Q: How can an antibody cover exposed leucine and valine side chains while satisfying the hydroxyls and carboxylates beside them? That is the problem at this site on a helix-turn-helix transcriptional regulator from Oscillospiraceae.

Target: MEANKIRAKIKEHGLNQNSVAEKIGISANSLSRKLCGKQDFTLTEVVALCEVLKIENPQEVFLN

Starting Fv: VH: QVQLVESGGVVVQPGGSLRLSCAASGFTFSSYNMHWVRQAPGKGLEWVSLILKNGAIIHYSDSVKGRFTISRDNSKNSLYLQMNSLRTEDTALYYCAKGGTGGRDDMAIDAWGQGTLVTVSS VL: QSVLTQPPSASGTPGQRVTISCSGSSALIGLTDVNWYQHLPGTAPKLLIYSNNNRPSGVPDRFSGSKSGTSASLAISGLQSEDEADYYCAALGLNFRYVFGGGTKLTVL

Predicted complex (target, then binder):
């Protein structure tokens, strides 16, 4: 659920997962694993994603 | 052994500027987020600013936004705070503070310096 | 403006259990983990609890943390005279600002 909101935001900004991973300082492989639920995002990564993707309501994306 | 050593705290006049430095050792500086935290005389801890490990993402408390600039130089293991337009209410002991590696919670401060005293007085 | 509210003071006698509360909005406490710090006068602050209930190495197990809803709690069992200090809760808010509570001065009688 939350991962699809992140994927939609990436597409909305004309970005791709590789470029988003680069902007938040992790590998594309690491971002892919985290979006698939195989690893947790750190608080650093949550902050960085919200900055890059202009997410105004982090609770709607990361809280469940 | 993690060490954080702040320097640059002095007496300055209101409206003045001052740059604080923090020398880090005993850990891989570039792997951790860093904070500045201050404590005014007789008051509690007040968070001032955060800079993420890559140096690109920065947040400030409302009380200092627009006047203070946090920066880091990962090649020198150093954290900085440029303080402009200083006010008497900026008088405080300023701590350099290291974010931790507690898995998801990498914002928790797991090491602190001893602080450097900034006094803003006429 | 995010606010974490703590009682300004607490007290106990040696051997007692004392709790210190920390309350805030769901945006502040419901999203992120709560950390606790001990501040002995004349020294640097020290991390006591991170991620709501985890103790760093070297922190005695008589210190414990918990979180329920918009409230967090630090408990100190087997109170000792050296536990006399200021205690702060803290969290990363939704606006990505780190926020300390106002602090609680613990007196050991």

A: Greasy surfaces tend to favor burial, whereas polar groups that lose water need new partners. All structures and binding effects here are computed, not measured. Numbering is sequential along each chain; antibody residues are marked heavy or light, and the rest are the target's.

Q: What happens with isoleucine in place of heavy Asn33 and histidine in place of light Leu31?

A: Computed binding goes down sharply. Heavy Asn33 hydrogen-bonds to Thr44, which an isoleucine side chain cannot do, while light Leu31 only grazes Pro58 and Leu63. The variant has no reliable pose, so blaming that bond is an inference.

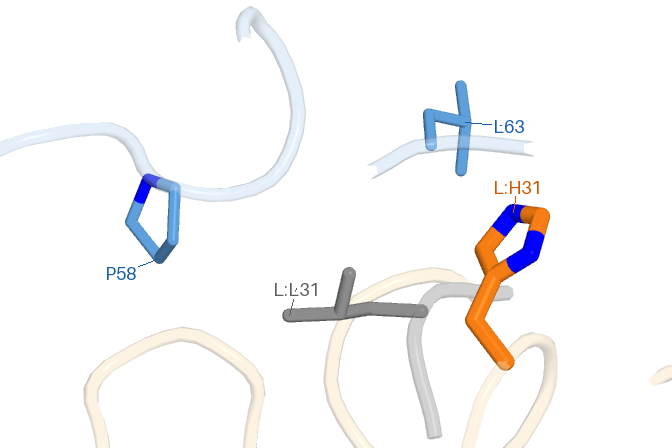
Histidine in place of light Leu31, with the old side chain gray, the new one orange, and target Pro58 and Leu63 blue. Here and below, any dashes link polar atoms that lie close in one sampled model; the description keeps to bonds found in a majority of the models.

Q: And phenylalanine in place of light Leu94, with asparagine in place of light Phe96?

A: A large predicted loss. Light Phe96 lies against Val46, Val47, Cys50 and Pro58, a patch that small, polar asparagine probably covers poorly. The new contacts are uncertain.

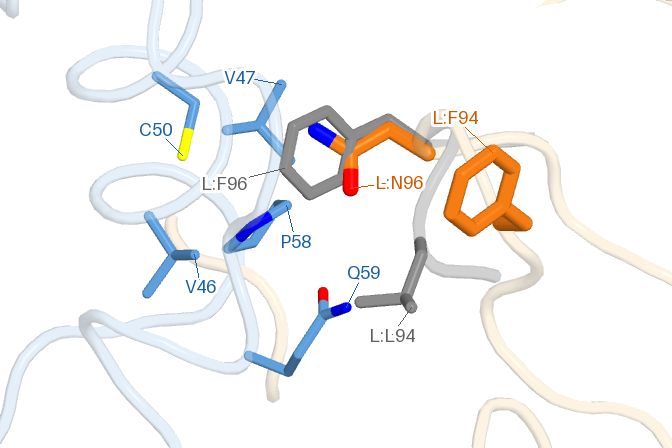
Light Phe94 and Asn96 overlaid on the earlier pose, near target Val46, Val47, Cys50 and Pro58.

Q: Glycine in place of heavy Asp105 and glutamine in place of heavy Asp106?

A: This scores far below the start, with no dependable pose. Heavy Asp105 only brushes Leu43, but heavy Asp106 hydrogen-bonds to Thr42 and Thr44, including the latter's backbone. Glutamine may misfit that network, and glycine may loosen the loop.

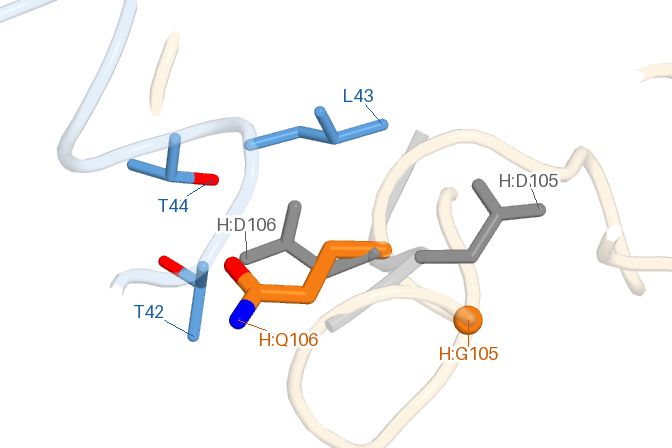
Heavy Gly105 and Gln106 overlaid on the earlier pose, near target Thr42, Leu43 and Thr44.

Q: What about glycine in place of both heavy Asp105 and light Leu94, plus valine in place of light Leu31?

A: Predicted affinity decreases. Glycine removes the light Leu94 side chain that rests on Pro58 and Gln59, a plausible cost, though the new arrangement is unresolved.

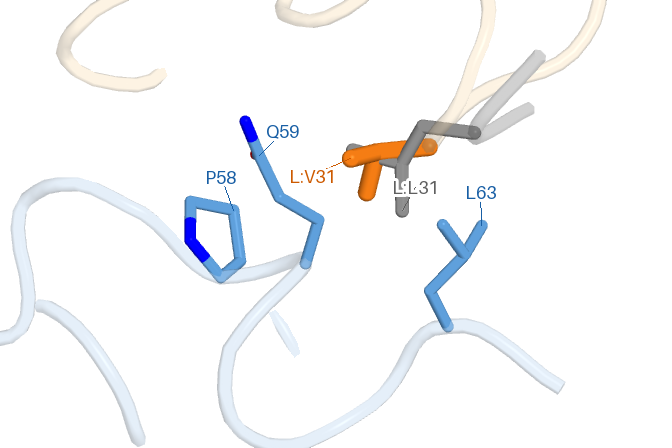
Valine in place of light Leu31, near target Pro58, Gln59 and Leu63.

Q: Tyrosine in place of heavy Asn33 and alanine in place of light Gly30?

A: The pair is predicted to destabilize the complex greatly. Light Gly30 hardly reaches Leu63, and tyrosine may be too bulky to copy asparagine's bond to Thr44. No trustworthy pose confirms this.

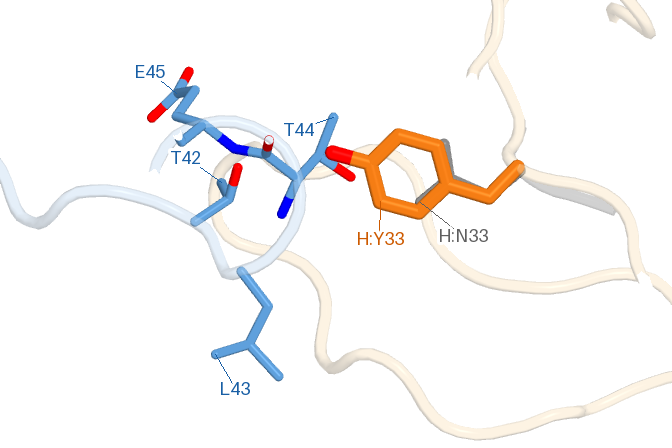
Heavy Tyr33 overlaid on the earlier pose, near target Thr42 through Glu45.

Q: Arginine in place of heavy Ile57 and phenylalanine in place of light Leu92?

A: Computed binding goes up, and this becomes the working design. Arginine keeps the Ala48 contact, turns packing against Glu51 into a salt bridge, and hydrogen-bonds to the Lys23 backbone. Phenylalanine extends coverage from Leu43 to Thr44 and Val47. Either could help, although the pose shifts and heavy Asn33 loses its bond.

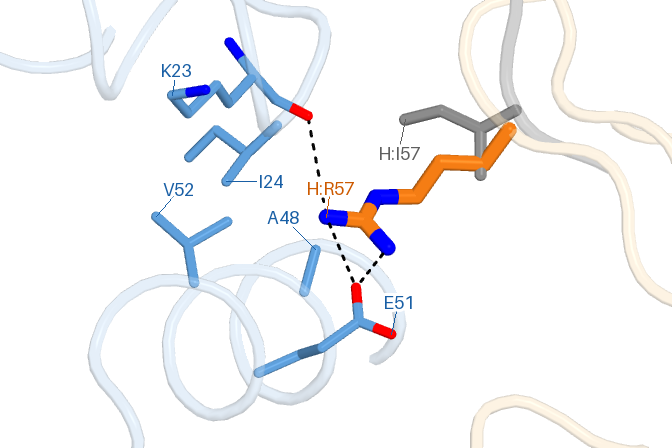
Arginine in place of heavy Ile57, the old binder overlaid on the new pose, near target Lys23, Ala48 and Glu51.

Q: Tyrosine in place of heavy His59 and lysine in place of heavy Arg104?

A: Predicted affinity decreases steeply. Tyrosine, like histidine, only skims the target. Lysine keeps the backbone hydrogen bond with Leu43 and adds a salt bridge to Asp40. The cost may lie elsewhere, as light Leu31 and light Phe96 lose some packing.

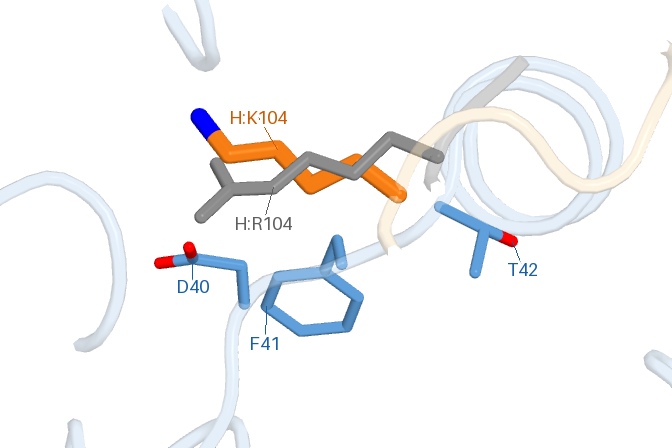
Lysine in place of heavy Arg104, near target Asp40, Phe41 and Thr42.

Q: Suppose tyrosine in place of heavy His59 comes with phenylalanine in place of light Leu94?

A: That scores below the working design. Tyrosine stays marginal at Glu51, while phenylalanine spreads from Pro58 onto Val46, Val47 and Cys50, and light Phe96 leaves Thr44. These contacts do not clearly explain the loss.

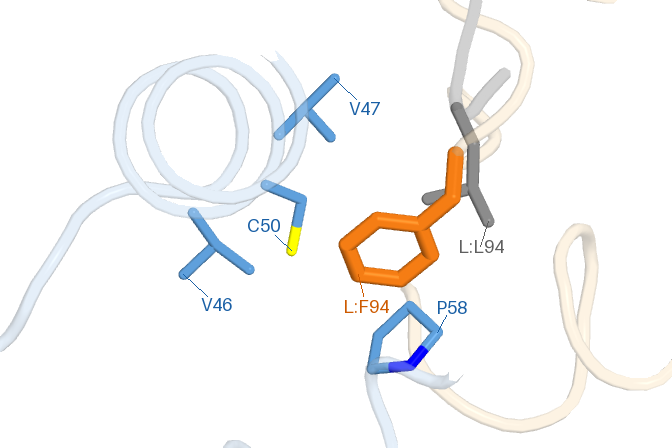
Phenylalanine in place of light Leu94, near target Val46, Val47, Cys50 and Pro58.

Q: Glutamine in place of heavy Leu52 and tyrosine in place of light Leu94?

A: The predicted loss is large. The leucines touch Thr44 and Pro58, respectively. More polar replacements may suit those contacts less, but their placement is uncertain.

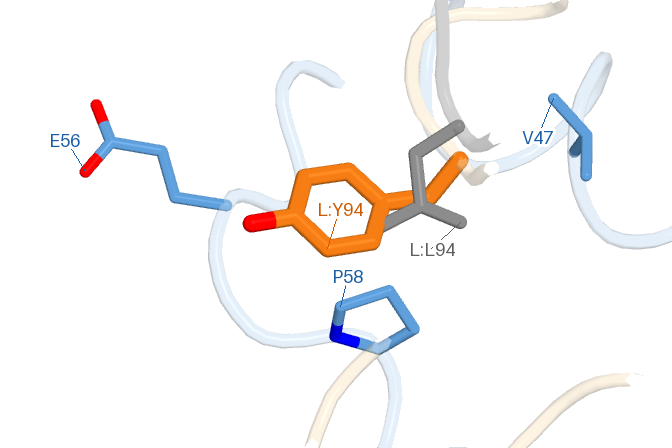
Tyrosine in place of light Leu94, near target Val47, Glu56 and Pro58.

Q: Glycine in place of heavy Arg104 and serine in place of heavy Asp105?

A: Computed binding goes far down, leaving no settled pose. Heavy Arg104 bonds to Leu43 backbone to backbone. Glycine could too, so added loop flexibility is one possible cause.

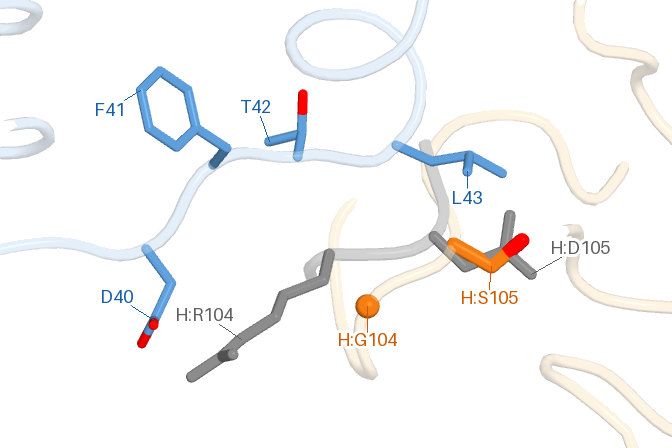
Heavy Gly104 and Ser105 overlaid on the earlier pose, near target Asp40 through Leu43.

Q: Isoleucine in place of heavy Arg104 and leucine in place of light Phe92?

A: This is predicted to destabilize the complex severely. It removes the ring covering Leu43, Thr44 and Val47, and branched isoleucine might strain the backbone bond to Leu43. Without a reliable pose, both explanations are tentative.

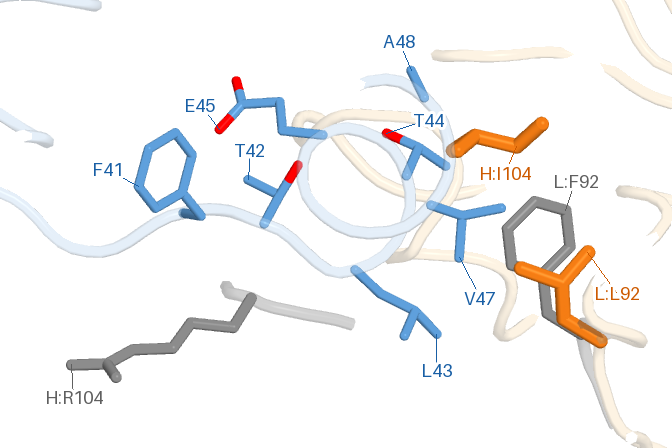
Heavy Ile104 and light Leu92 overlaid on the earlier pose, near target Leu43, Thr44 and Val47.

Q: Tryptophan in place of heavy Asp106 and methionine in place of light Phe92?

A: The variant scores far below the working design. It sits differently, with tryptophan against Leu63 and methionine scarcely reaching it. Losing aspartate's bonds to Thr42 and Thr44, along with the phenylalanine packing, probably outweighs that contact.

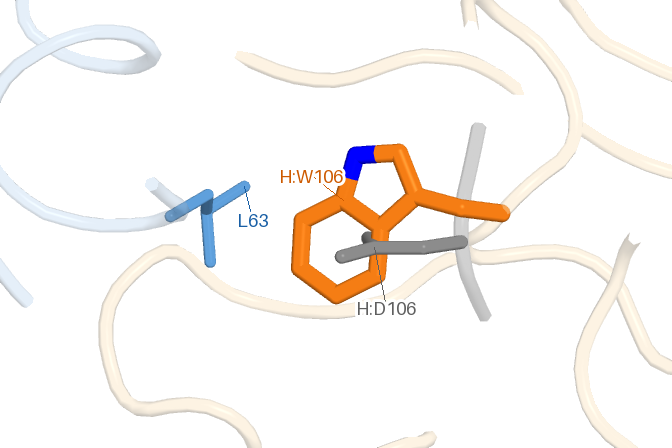
Tryptophan in place of heavy Asp106, the old binder overlaid on the new pose, near target Leu63.

Q: What of isoleucine in place of heavy Arg57, tyrosine in place of heavy His59 and lysine in place of heavy Arg104?

A: Predicted affinity increases, and all three enter the working design. In a shifted pose, isoleucine gives up arginine's polar bonds and lies against Val47, Ala48 and Glu51. Tyrosine now meets Val47 and hydrogen-bonds to Glu51, and lysine touches Asp40 while keeping the Leu43 bond. Heavy Asn33 regains Thr44, and heavy Asp106 adds a bond to the Leu43 backbone.

The same tyrosine and lysine fare badly alongside heavy Arg57, so isoleucine makes the difference in this setting, perhaps by leaving Glu51 available to tyrosine.

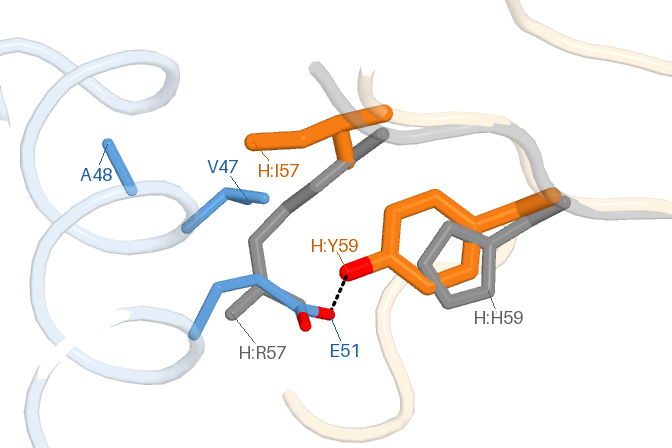
Heavy Ile57 and Tyr59, the old binder overlaid on the new pose, near target Val47, Ala48 and Glu51.

Q: Arginine in place of heavy Tyr59 and aspartate in place of light Leu94?

A: A predicted loss. Arginine forms a salt bridge with Glu51 but lacks tyrosine's Val47 contact, and aspartate finds no steady partner where leucine meets Gln59. The charge pair apparently cannot repay the lost packing.

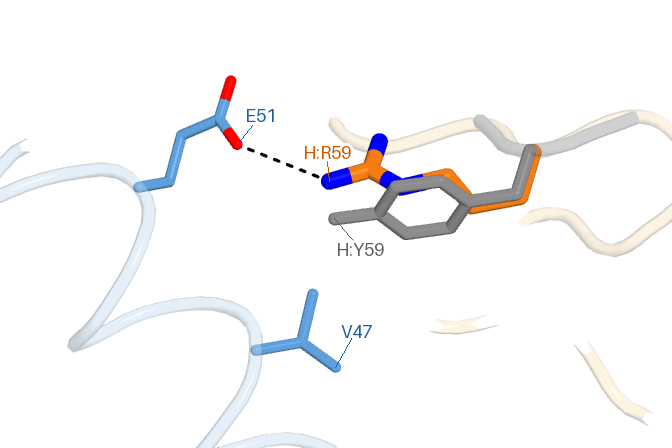
Arginine in place of heavy Tyr59, near target Val47 and Glu51.

Q: Phenylalanine in place of both light Leu31 and light Leu94?

A: These changes are predicted to stabilize the complex, and both are kept. Each leucine touches Gln59; afterward, light Phe94 covers Pro58 as well, while light Phe31 only grazes Val46 and Phe62. Light Thr32 also picks up Leu43. Aromatic rings often sit well on proline, but neither change can claim the gain alone.

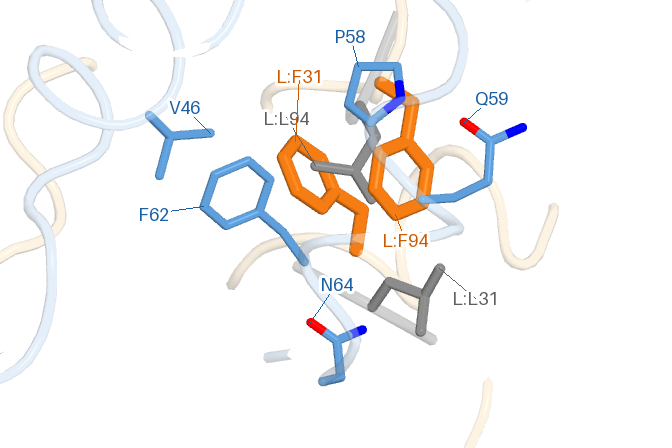
Phenylalanines in place of light Leu31 and Leu94, near target Val46, Pro58, Gln59 and Phe62.

Q: Tryptophan in place of light Phe92 and methionine in place of light Phe94?

A: Computed binding goes down a long way. Tryptophan retains Leu43 and Val47, but methionine keeps only Gln59, and heavy Leu52 moves from Val47 to Thr44. Thinner coverage of Pro58 and Val47 may contribute.

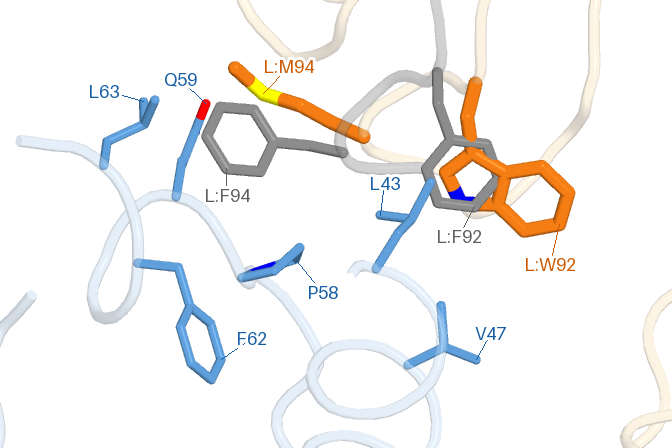
Tryptophan and methionine in place of light Phe92 and Phe94, near target Leu43, Val47, Pro58 and Gln59.

Q: Isoleucine in place of heavy Met107 and proline in place of light Phe94?

A: Predicted affinity is about level, so the working design stays. Isoleucine preserves the Leu43 contact. Proline keeps Gln59 but loses Pro58, while light Phe31 settles onto both, possibly compensating.

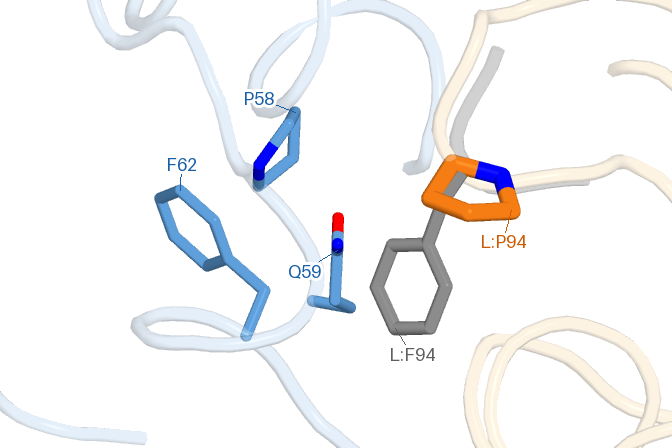
Proline in place of light Phe94, near target Pro58, Gln59 and Phe62.

Q: Which design is best overall?

A: The one carrying heavy Tyr59 and Lys104 with light Phe31, Phe92 and Phe94. It scores far above the start, and its interface is confidently predicted.

Final Fv: VH: QVQLVESGGVVVQPGGSLRLSCAASGFTFSSYNMHWVRQAPGKGLEWVSLILKNGAIIYYSDSVKGRFTISRDNSKNSLYLQMNSLRTEDTALYYCAKGGTGGKDDMAIDAWGQGTLVTVSS VL: QSVLTQPPSASGTPGQRVTISCSGSSALIGFTDVNWYQHLPGTAPKLLIYSNNNRPSGVPDRFSGSKSGTSASLAISGLQSEDEADYYCAAFGFNFRYVFGGGTKLTVL

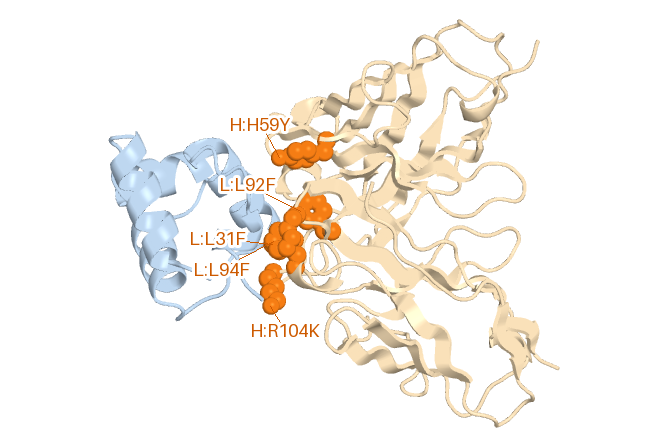
The whole final complex, target pale blue and binder pale orange, with side chains that differ from the start as orange spheres.

Q: So what does this target want from a binder?

A: The predictions favor short polar side chains at the threonines: heavy Asp106 for Thr42 and Thr44, and heavy Asn33 for Thr44. Heavy position 104 supplies a backbone bond to Leu43, with lysine or arginine depending on the other changes.

Around these they favor hydrophobic cover, with light Phe92 and Phe96 and heavy Leu52 and Met107 over the helix from Leu43 to Cys50. Pro58 and Gln59 take a ring from light position 94 or 31. Near Glu51, the preferred pairing is heavy Ile57 with heavy Tyr59, combining packing with a hydrogen bond.

Because the changes come in groups, the cautions are inferences: avoid bulk at the threonine contacts, glycine in the heavy loop facing Leu43, polar replacements over the hydrophobic patch, and assuming that an added salt bridge means a predicted gain.